# Designing a minibinder against MsrA

The binder covers a mostly helical surface of peptide methionine sulfoxide reductase MsrA, where acidic side chains, a hydrophobic patch and a lysine-rich stretch lie side by side. Nothing here has been tested at the bench: structures and changes in binding alike are a model's predictions.

Target sequence: MTDQRNDKAVQTATLAGGCFWCIESALNMVKGIITAKPGYMGGQSTAPTYEEVCTGSSGHAEVVQLEFDSEVISYREILEIFFSLHNPTQLNRQGNDIGTQYRSEVFTHDALQQKIALAIIEEINQEQLFDDSIVTEVSPAVTFYCGEDYHQNYFKNNPENQYCQAVVSPKLAKFRKTFVAKLK

Starting binder: DNDDEDRENLQAMKYGFRAIRHDIRDESLDDAIAAFLRQADLVRRQLGVSADDPGYQELVRRNLALIRAAR

Co-folded model of the target and the binder:
Amino acid sequence: MTDQRNDKAVQTATLAGGCFWCIESALNMVKGIITAKPGYMGGQSTAPTYEEVCTGSSGHAEVVQLEFDSEVISYREILEIFFSLHNPTQLNRQGNDIGTQYRSEVFTHDALQQKIALAIIEEINQEQLFDDSIVTEVSPAVTFYCGEDYHQNYFKNNPENQYCQAVVSPKLAKFRKTFVAKLK
Amino acid sequence: DNDDEDRENLQAMKYGFRAIRHDIRDESLDDAIAAFLRQADLVRRQLGVSADDPGYQELVRRNLALIRAAR
């Protein structure tokens, strides 16, 4: 006997919203997220390193690729959280992190994800939730390059790091207060 | 910055309340209103925002109008 419910319910999402340490840390707190892996996607380099991506010339975005249980959390709910975690009106930057690697982008794994992502973007713009129109790109997912081992769970392993204390920790504190019902 | 917390809380409520509204979109009108008010109150309290805060009150009114309009 195999448990086929888990196989059918598990889906993949890939999201770019600035520094992948922030996105990874927040989404790991959320019910229904099975894994969250920092990495790179969307560029031309076929063997990206963190150093290469940090030049801003590789075309890769910093991403977090998720596996999630769609019976517990929907793709739409993941995107609602994603847009709350970053400023999607900033072209090719996120706060003080400047460069194409920090762009806002949703990498979609099927046509339904594309439809949902485009619909949410239109709703956000119509509701004027931000001061400017969002610039988030919606693109088909391509090869995911898993980031180096030391990037995985970086905030958990390095909470005293200056960037983590100044940028990641305050963002996570606000996130926990805003999405209480969604947390593990 | 020290003085930006109120602006950040308002932005958090904007998106948090939108997420609640979408979570309850298939509930009946009465159930959706009750659930929204409970969850919005929880978010407000977690953020340390007063129930009398004008930004909070306006966001509640706007989201309730959207909940009613969707029915």

The binder has 71 residues, and every residue numbered higher belongs to the target. Each variant is built from and compared with the template, the best design so far. Its mutations are kept only if it becomes the new template.

## Helix 1 and helix 2

What does Y15H + L47T do? Binder Y15 rests against target F83, S84, L129 and F130, and L47 against K177.

Result: Predicted affinity decreases. H15 trades F83 for F179, while T47 still meets K177. Both replacements are more polar, which may weaken packing, but their effects cannot be separated.

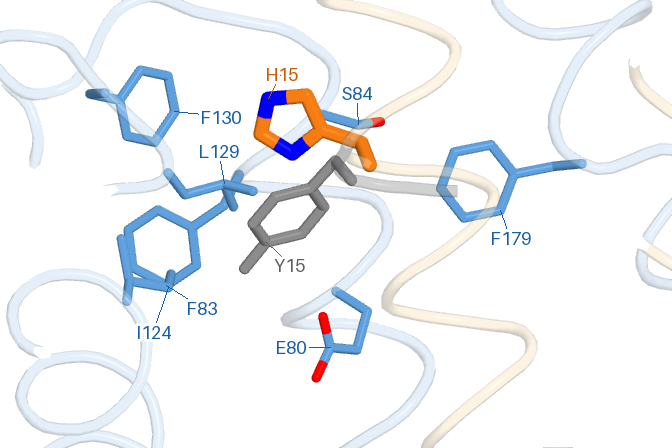
Y15H near F83, L129 and F130, with the old side chain gray, the new one orange and target residues blue. Here and below, any dashes link polar atoms that lie close in one sampled model; the discussion ignores those that don't recur across predictions.

How does R18M + V43E fare? R18 forms salt bridges with target E80, E123 and E127 and touches L129, but sits near the positive R76. V43 contacts T178.

Result: The pair decreases predicted affinity. M18 gives up the bridges and lies against I124 and L129, and E43 remains at T178. The cost could come from the lost bridges or the new, unpaired acid.

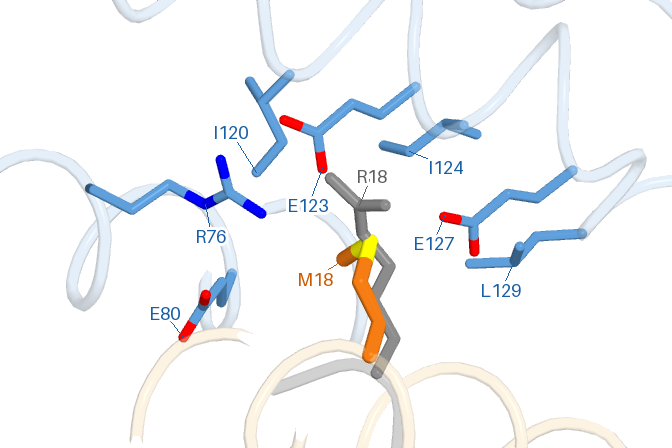
R18M among target E80, E123, I124, E127 and L129.

What happens with L47E, where the leucine leans on target K177?

Result: Predicted affinity decreases sharply. E47 forms a salt bridge with K177, but binder N9 and A12 lose K174. A lysine has a long hydrocarbon stem, and covering it with leucine probably matters more here than pairing with its charge.

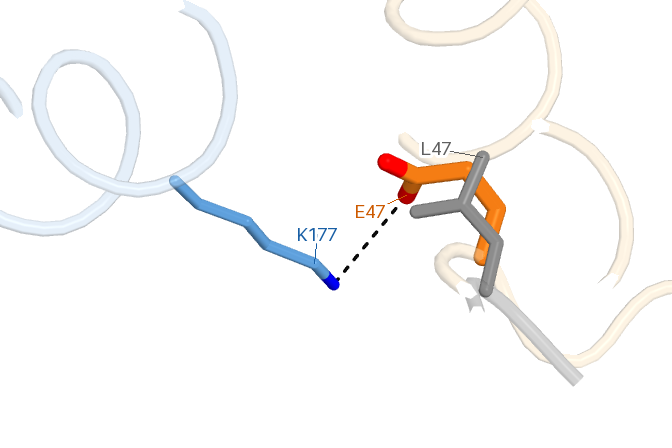
L47E beside target K177, with the old binder laid onto the new pose.

What about Y15I + H22S? Y15 sits on the patch around target L129 and F130, and H22 touches R76.

Result: Predicted affinity increases, and this becomes the template. I15 keeps S84, L129 and F130, S22 hydrogen-bonds to E80, and A19 now reaches E80 too. The smaller side chains may let helix 1 settle closer, though neither earns the credit alone.

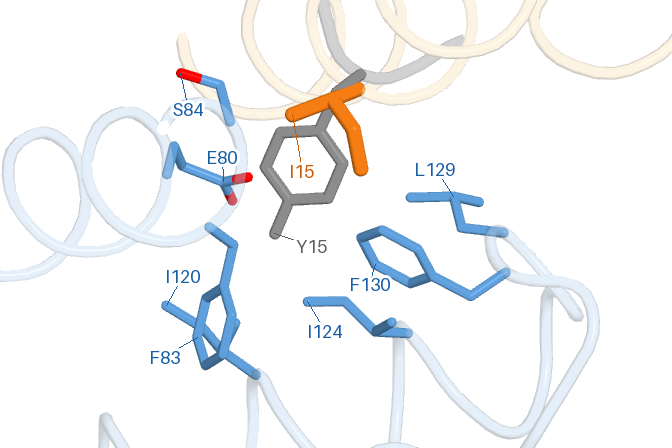
Y15I facing target F83, S84, L129 and F130.

What comes of E5K + G16A + D23R? E5 grazes target K174, and G16 grazes T178 and F179. D23 lies near the acidic E77 and forms a salt bridge with K182.

Result: The model predicts a decrease in affinity. K5 has no stable contact, A16 changes little, and R23 puts a positive charge beside K182. Swapping attraction for repulsion is the likely cause.

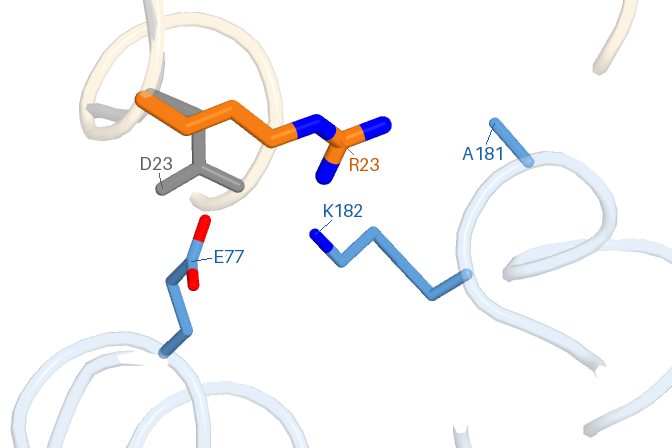
D23R between target E77 and K182.

How does G16A + Q39R compare? G16 only brushes target T178 and F179, and Q39 makes no lasting contact.

Result: An increase in predicted affinity makes this the template. A16 and L47 now rest against T178, while R39 stays clear of the target. Alanine may fill a small gap and steady the helix, but its contribution is not isolated.

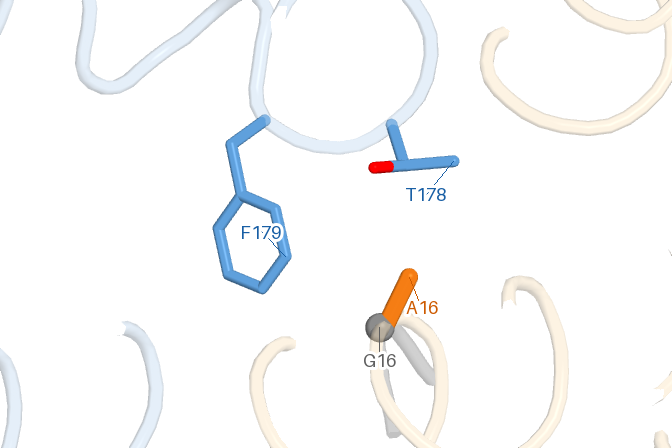
G16A next to target T178 and F179.

## Helix 1 at the target's acidic face

What does R18F do alone? The arginine pairs with target E80, E123 and E127, touches I124 and L129, and lies near R76.

Result: Predicted affinity increases despite the lost salt bridges, so F18 enters the template. The ring contacts E80, I120, E123, I124, E127 and L129. This acid-rimmed site seems to reward hydrophobic packing, and removing a positive charge near R76 may help.

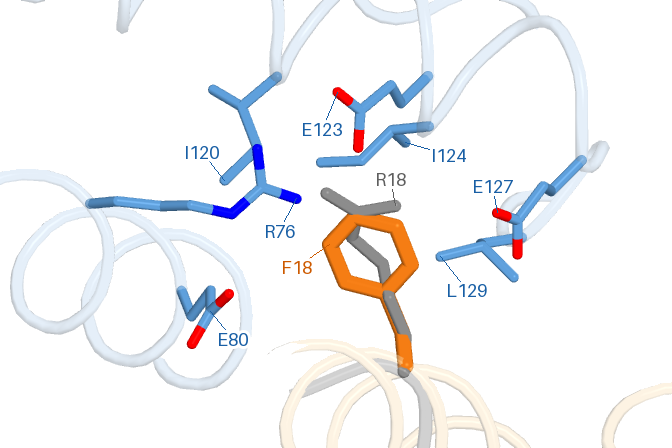
R18F among target E80, I120, E123, I124, E127 and L129.

What follows from N9K + S22V? N9 hydrogen-bonds to target K174, and S22 to R76 and E80.

Result: A large decrease in affinity is predicted. K9 finds no stable partner, V22 merely touches R76, and helix 2 loses contacts with T178 and K174. The missing hydrogen bonds probably contribute, as may a lysine placed near K174.

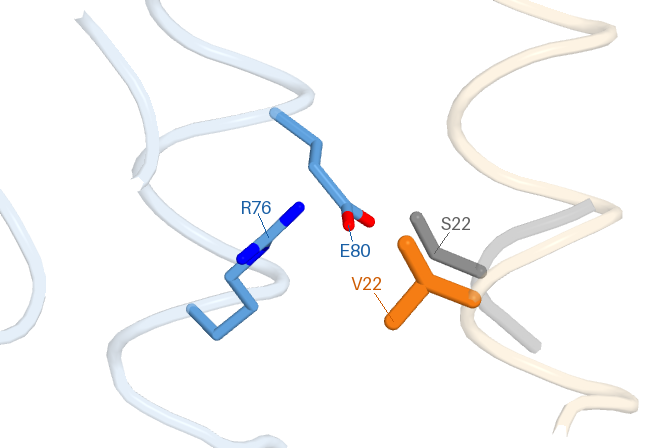
S22V beside target R76 and E80.

## The edges of the interface

Does L66N matter? This helix 3 leucine lies against target E127.

Result: Predicted affinity is about the same. N66 only skims E127, and binder R62 loses a hydrogen bond to that residue's backbone. Neither contact appears essential.

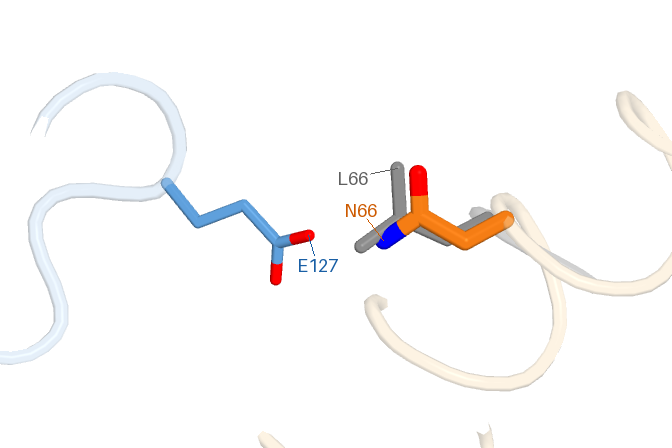
L66N near target E127.

What about E8R, where the glutamate makes only glancing contact with target K174?

Result: The charge reversal leaves predicted affinity essentially unchanged. R8 sits near the like-charged K174, but at this edge it may have room to turn toward water.

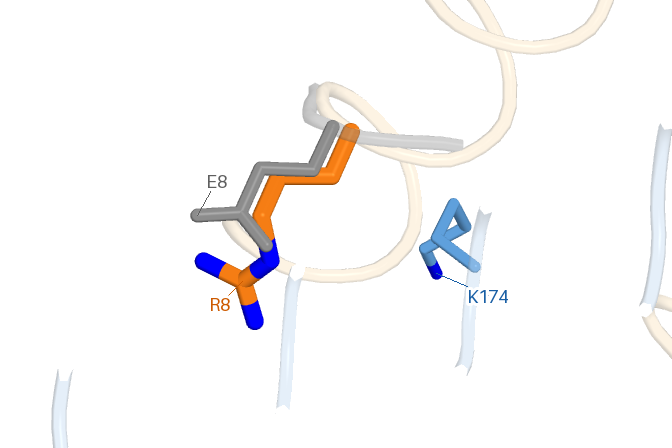
E8R near target K174.

And what does L66K make of the leucine's contact with target E127?

Result: Predicted affinity holds steady, and the template stays. K66 touches E127 without forming a salt bridge, its stem apparently standing in for leucine.

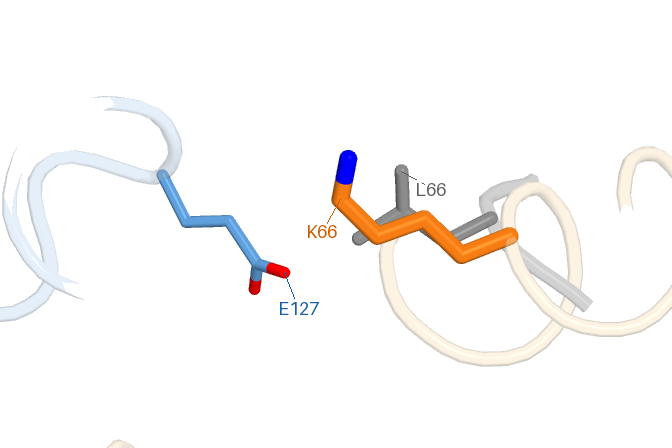
L66K beside target E127.

## The middle of helix 1 and its neighbors

What is the effect of F18R + D23W? F18 fills the site around target I120, I124 and L129. D23 pairs with K182, close to E77 and E80.

Result: Predicted affinity decreases steeply. R18 regains its salt bridges but loses I120, while W23 touches E77, F179 and K182 without a charge pair. Reversing R18F probably explains part of the drop, and losing the K182 bridge may add to it.

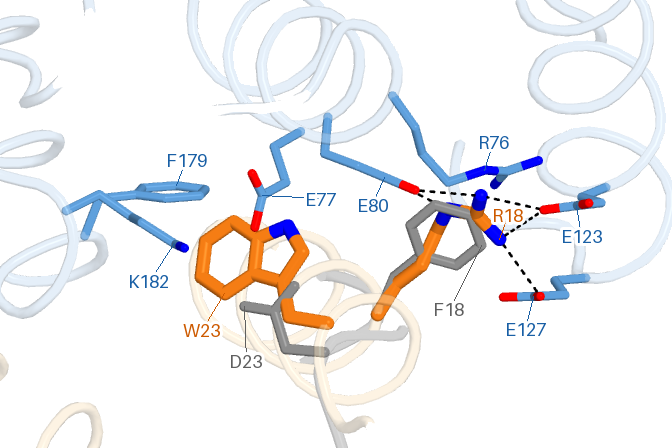
F18R + D23W with target E77, E80, E123, E127 and K182.

How does F18V + R21M turn out? F18 spans target E80 to L129 across that same site, and R21 forms a salt bridge with E127.

Result: Predicted affinity decreases greatly, and the model cannot place the binder reliably, so no new contacts can be read. Valine may be too short for the site, and methionine cannot replace the bridge.

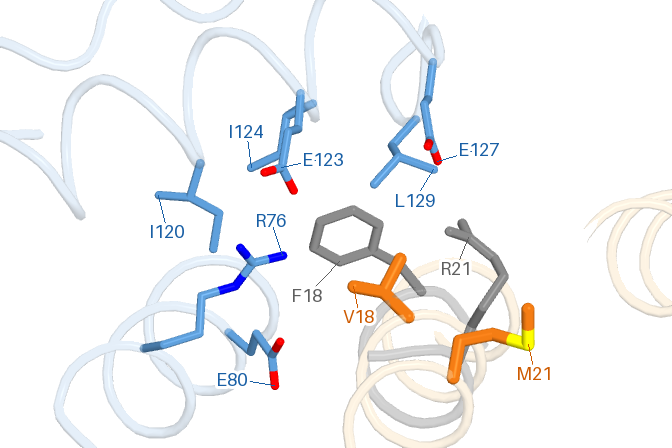
F18V + R21M with target I120, I124, E127 and L129.

What does F18M + I24V + L66K bring? F18 occupies the site by target I124, I24 has no regular target contact, and L66 touches E127.

Result: Predicted affinity increases, and all three mutations join the template. M18 keeps the ring's partners except E127, which now forms a salt bridge with K66. R21 gains a bridge to E123, and V24 remains off the interface. Flexible methionine may leave the acids freer to pair. L66K was neutral alone and M18 appeared in a losing variant, so context seems to matter.

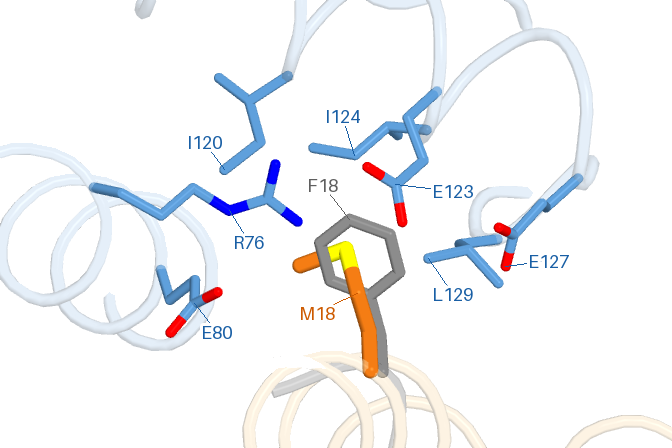
F18M among target E80, I120, E123, I124 and L129.

What happens with Q11V + I15S + K66A? Q11 hydrogen-bonds to the backbone of target L129 and touches F130. I15 covers S84, L129 and F130, and K66 pairs with E127.

Result: Together they decrease predicted affinity. V11 retains only F130, S15 only S84, and A66 nothing stable. Uncovering the hydrophobic patch is a plausible cause, alongside the lost polar bonds.

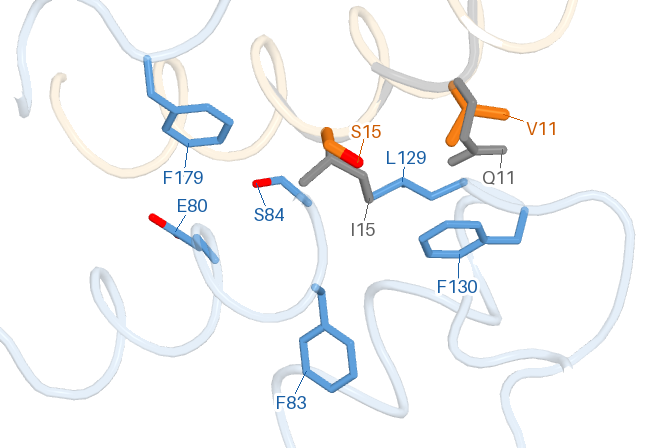
I15S + Q11V near target S84, L129 and F130.

## The lysine-rich stretch and the hydrophobic patch

What does E5N + L42F change? E5 has fleeting contact with target K174, as L42 does with V180.

Result: There is no clear change in predicted affinity, and the template stands. N5 hydrogen-bonds to K174 and F42 rests on V180, but such peripheral contacts seem to add little.

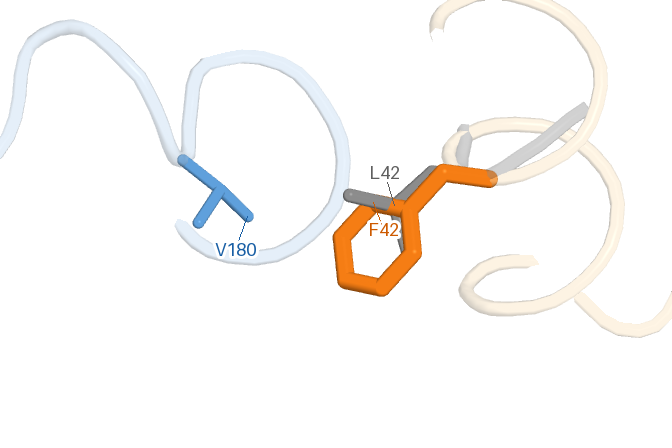
L42F beside target V180.

How does I15E + M18W fare? I15 sits on target S84, L129 and F130, and M18 in the neighboring site by I120 and I124.

Result: Predicted affinity decreases. E15 gains a salt bridge to K174 and W18 a hydrogen bond to E123, but binder N9, Q11 and K14 each lose a contact. A charge on the hydrophobic patch, the bulky ring, or both may unsettle the helix.

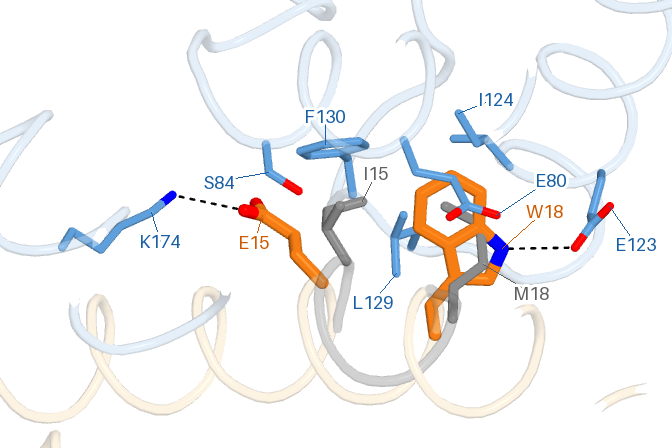
M18W + I15E with target E123, I124, L129, F130 and K174.

What comes of I15F + M18F + A19M? I15 and M18 flank target L129, and A19 touches E80 and F179.

Result: The decrease in predicted affinity is large. F15 adds F83 and I124, F18 loses I120 and E123 but gains E127, and M19 keeps alanine's partners. R21 loses its bridge to E123, and V43 and L47 leave T178. Since F18 was favorable earlier, crowding from three enlarged neighbors is a likely explanation.

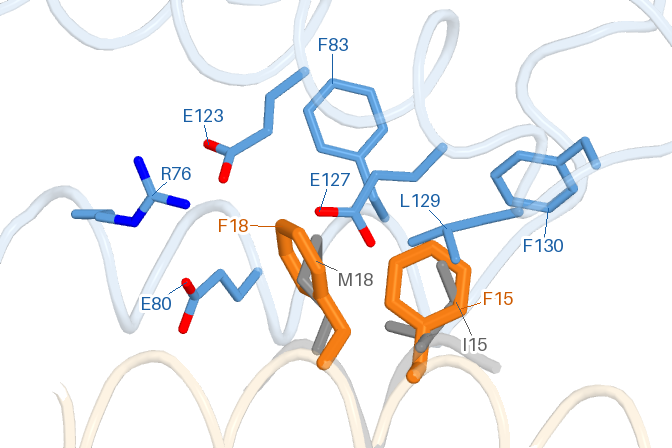
I15F + M18F with target E80, F83, E127, L129 and F130.

## What this surface wants

The best design is the template produced by F18M + I24V + L66K. Relative to the start it carries Y15I + G16A + R18M + H22S + I24V + Q39R + L66K. Its predicted affinity is far higher, and the model is confident of its interface.

Final binder: DNDDEDRENLQAMKIAFMAIRSDVRDESLDDAIAAFLRRADLVRRQLGVSADDPGYQELVRRNLAKIRAAR

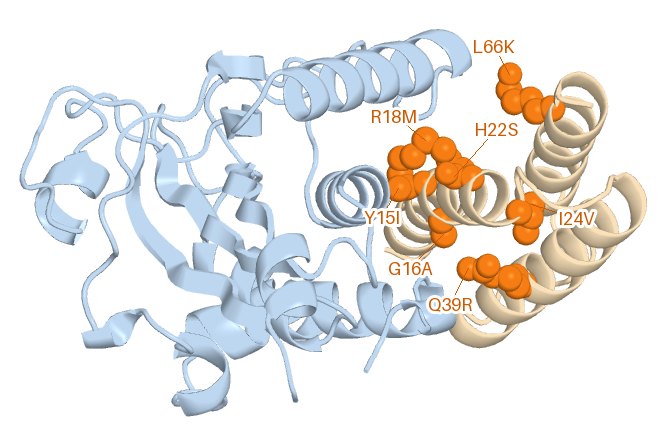
The final complex, with the target pale blue, the binder pale orange and side chains that differ from the start as orange spheres.

Helix 1 carries most of the interface. The predictions favor isoleucine at binder position 15, against target L129 and F130, and methionine or phenylalanine at 18, reaching I120 and I124. Small residues at 16, 19 and 22 accompany them, with S22 hydrogen-bonding to E80. On helix 2, they favor leucine at 47, along the stem of K177.

Around this core, the best design keeps polar pairs: binder N9 with target K174, Q11 with the L129 backbone, R21 with E123 and E127, and D23 with K182. Evidence for these comes from combined mutations. Positions 5, 8, 42 and 66 appear more tolerant.

The predictions argue against glutamate at 47 and arginine at 18, although both form salt bridges. Less directly, they discourage polar residues at 15, losing the acid at 23, and enlarging 15, 18 and 19 together.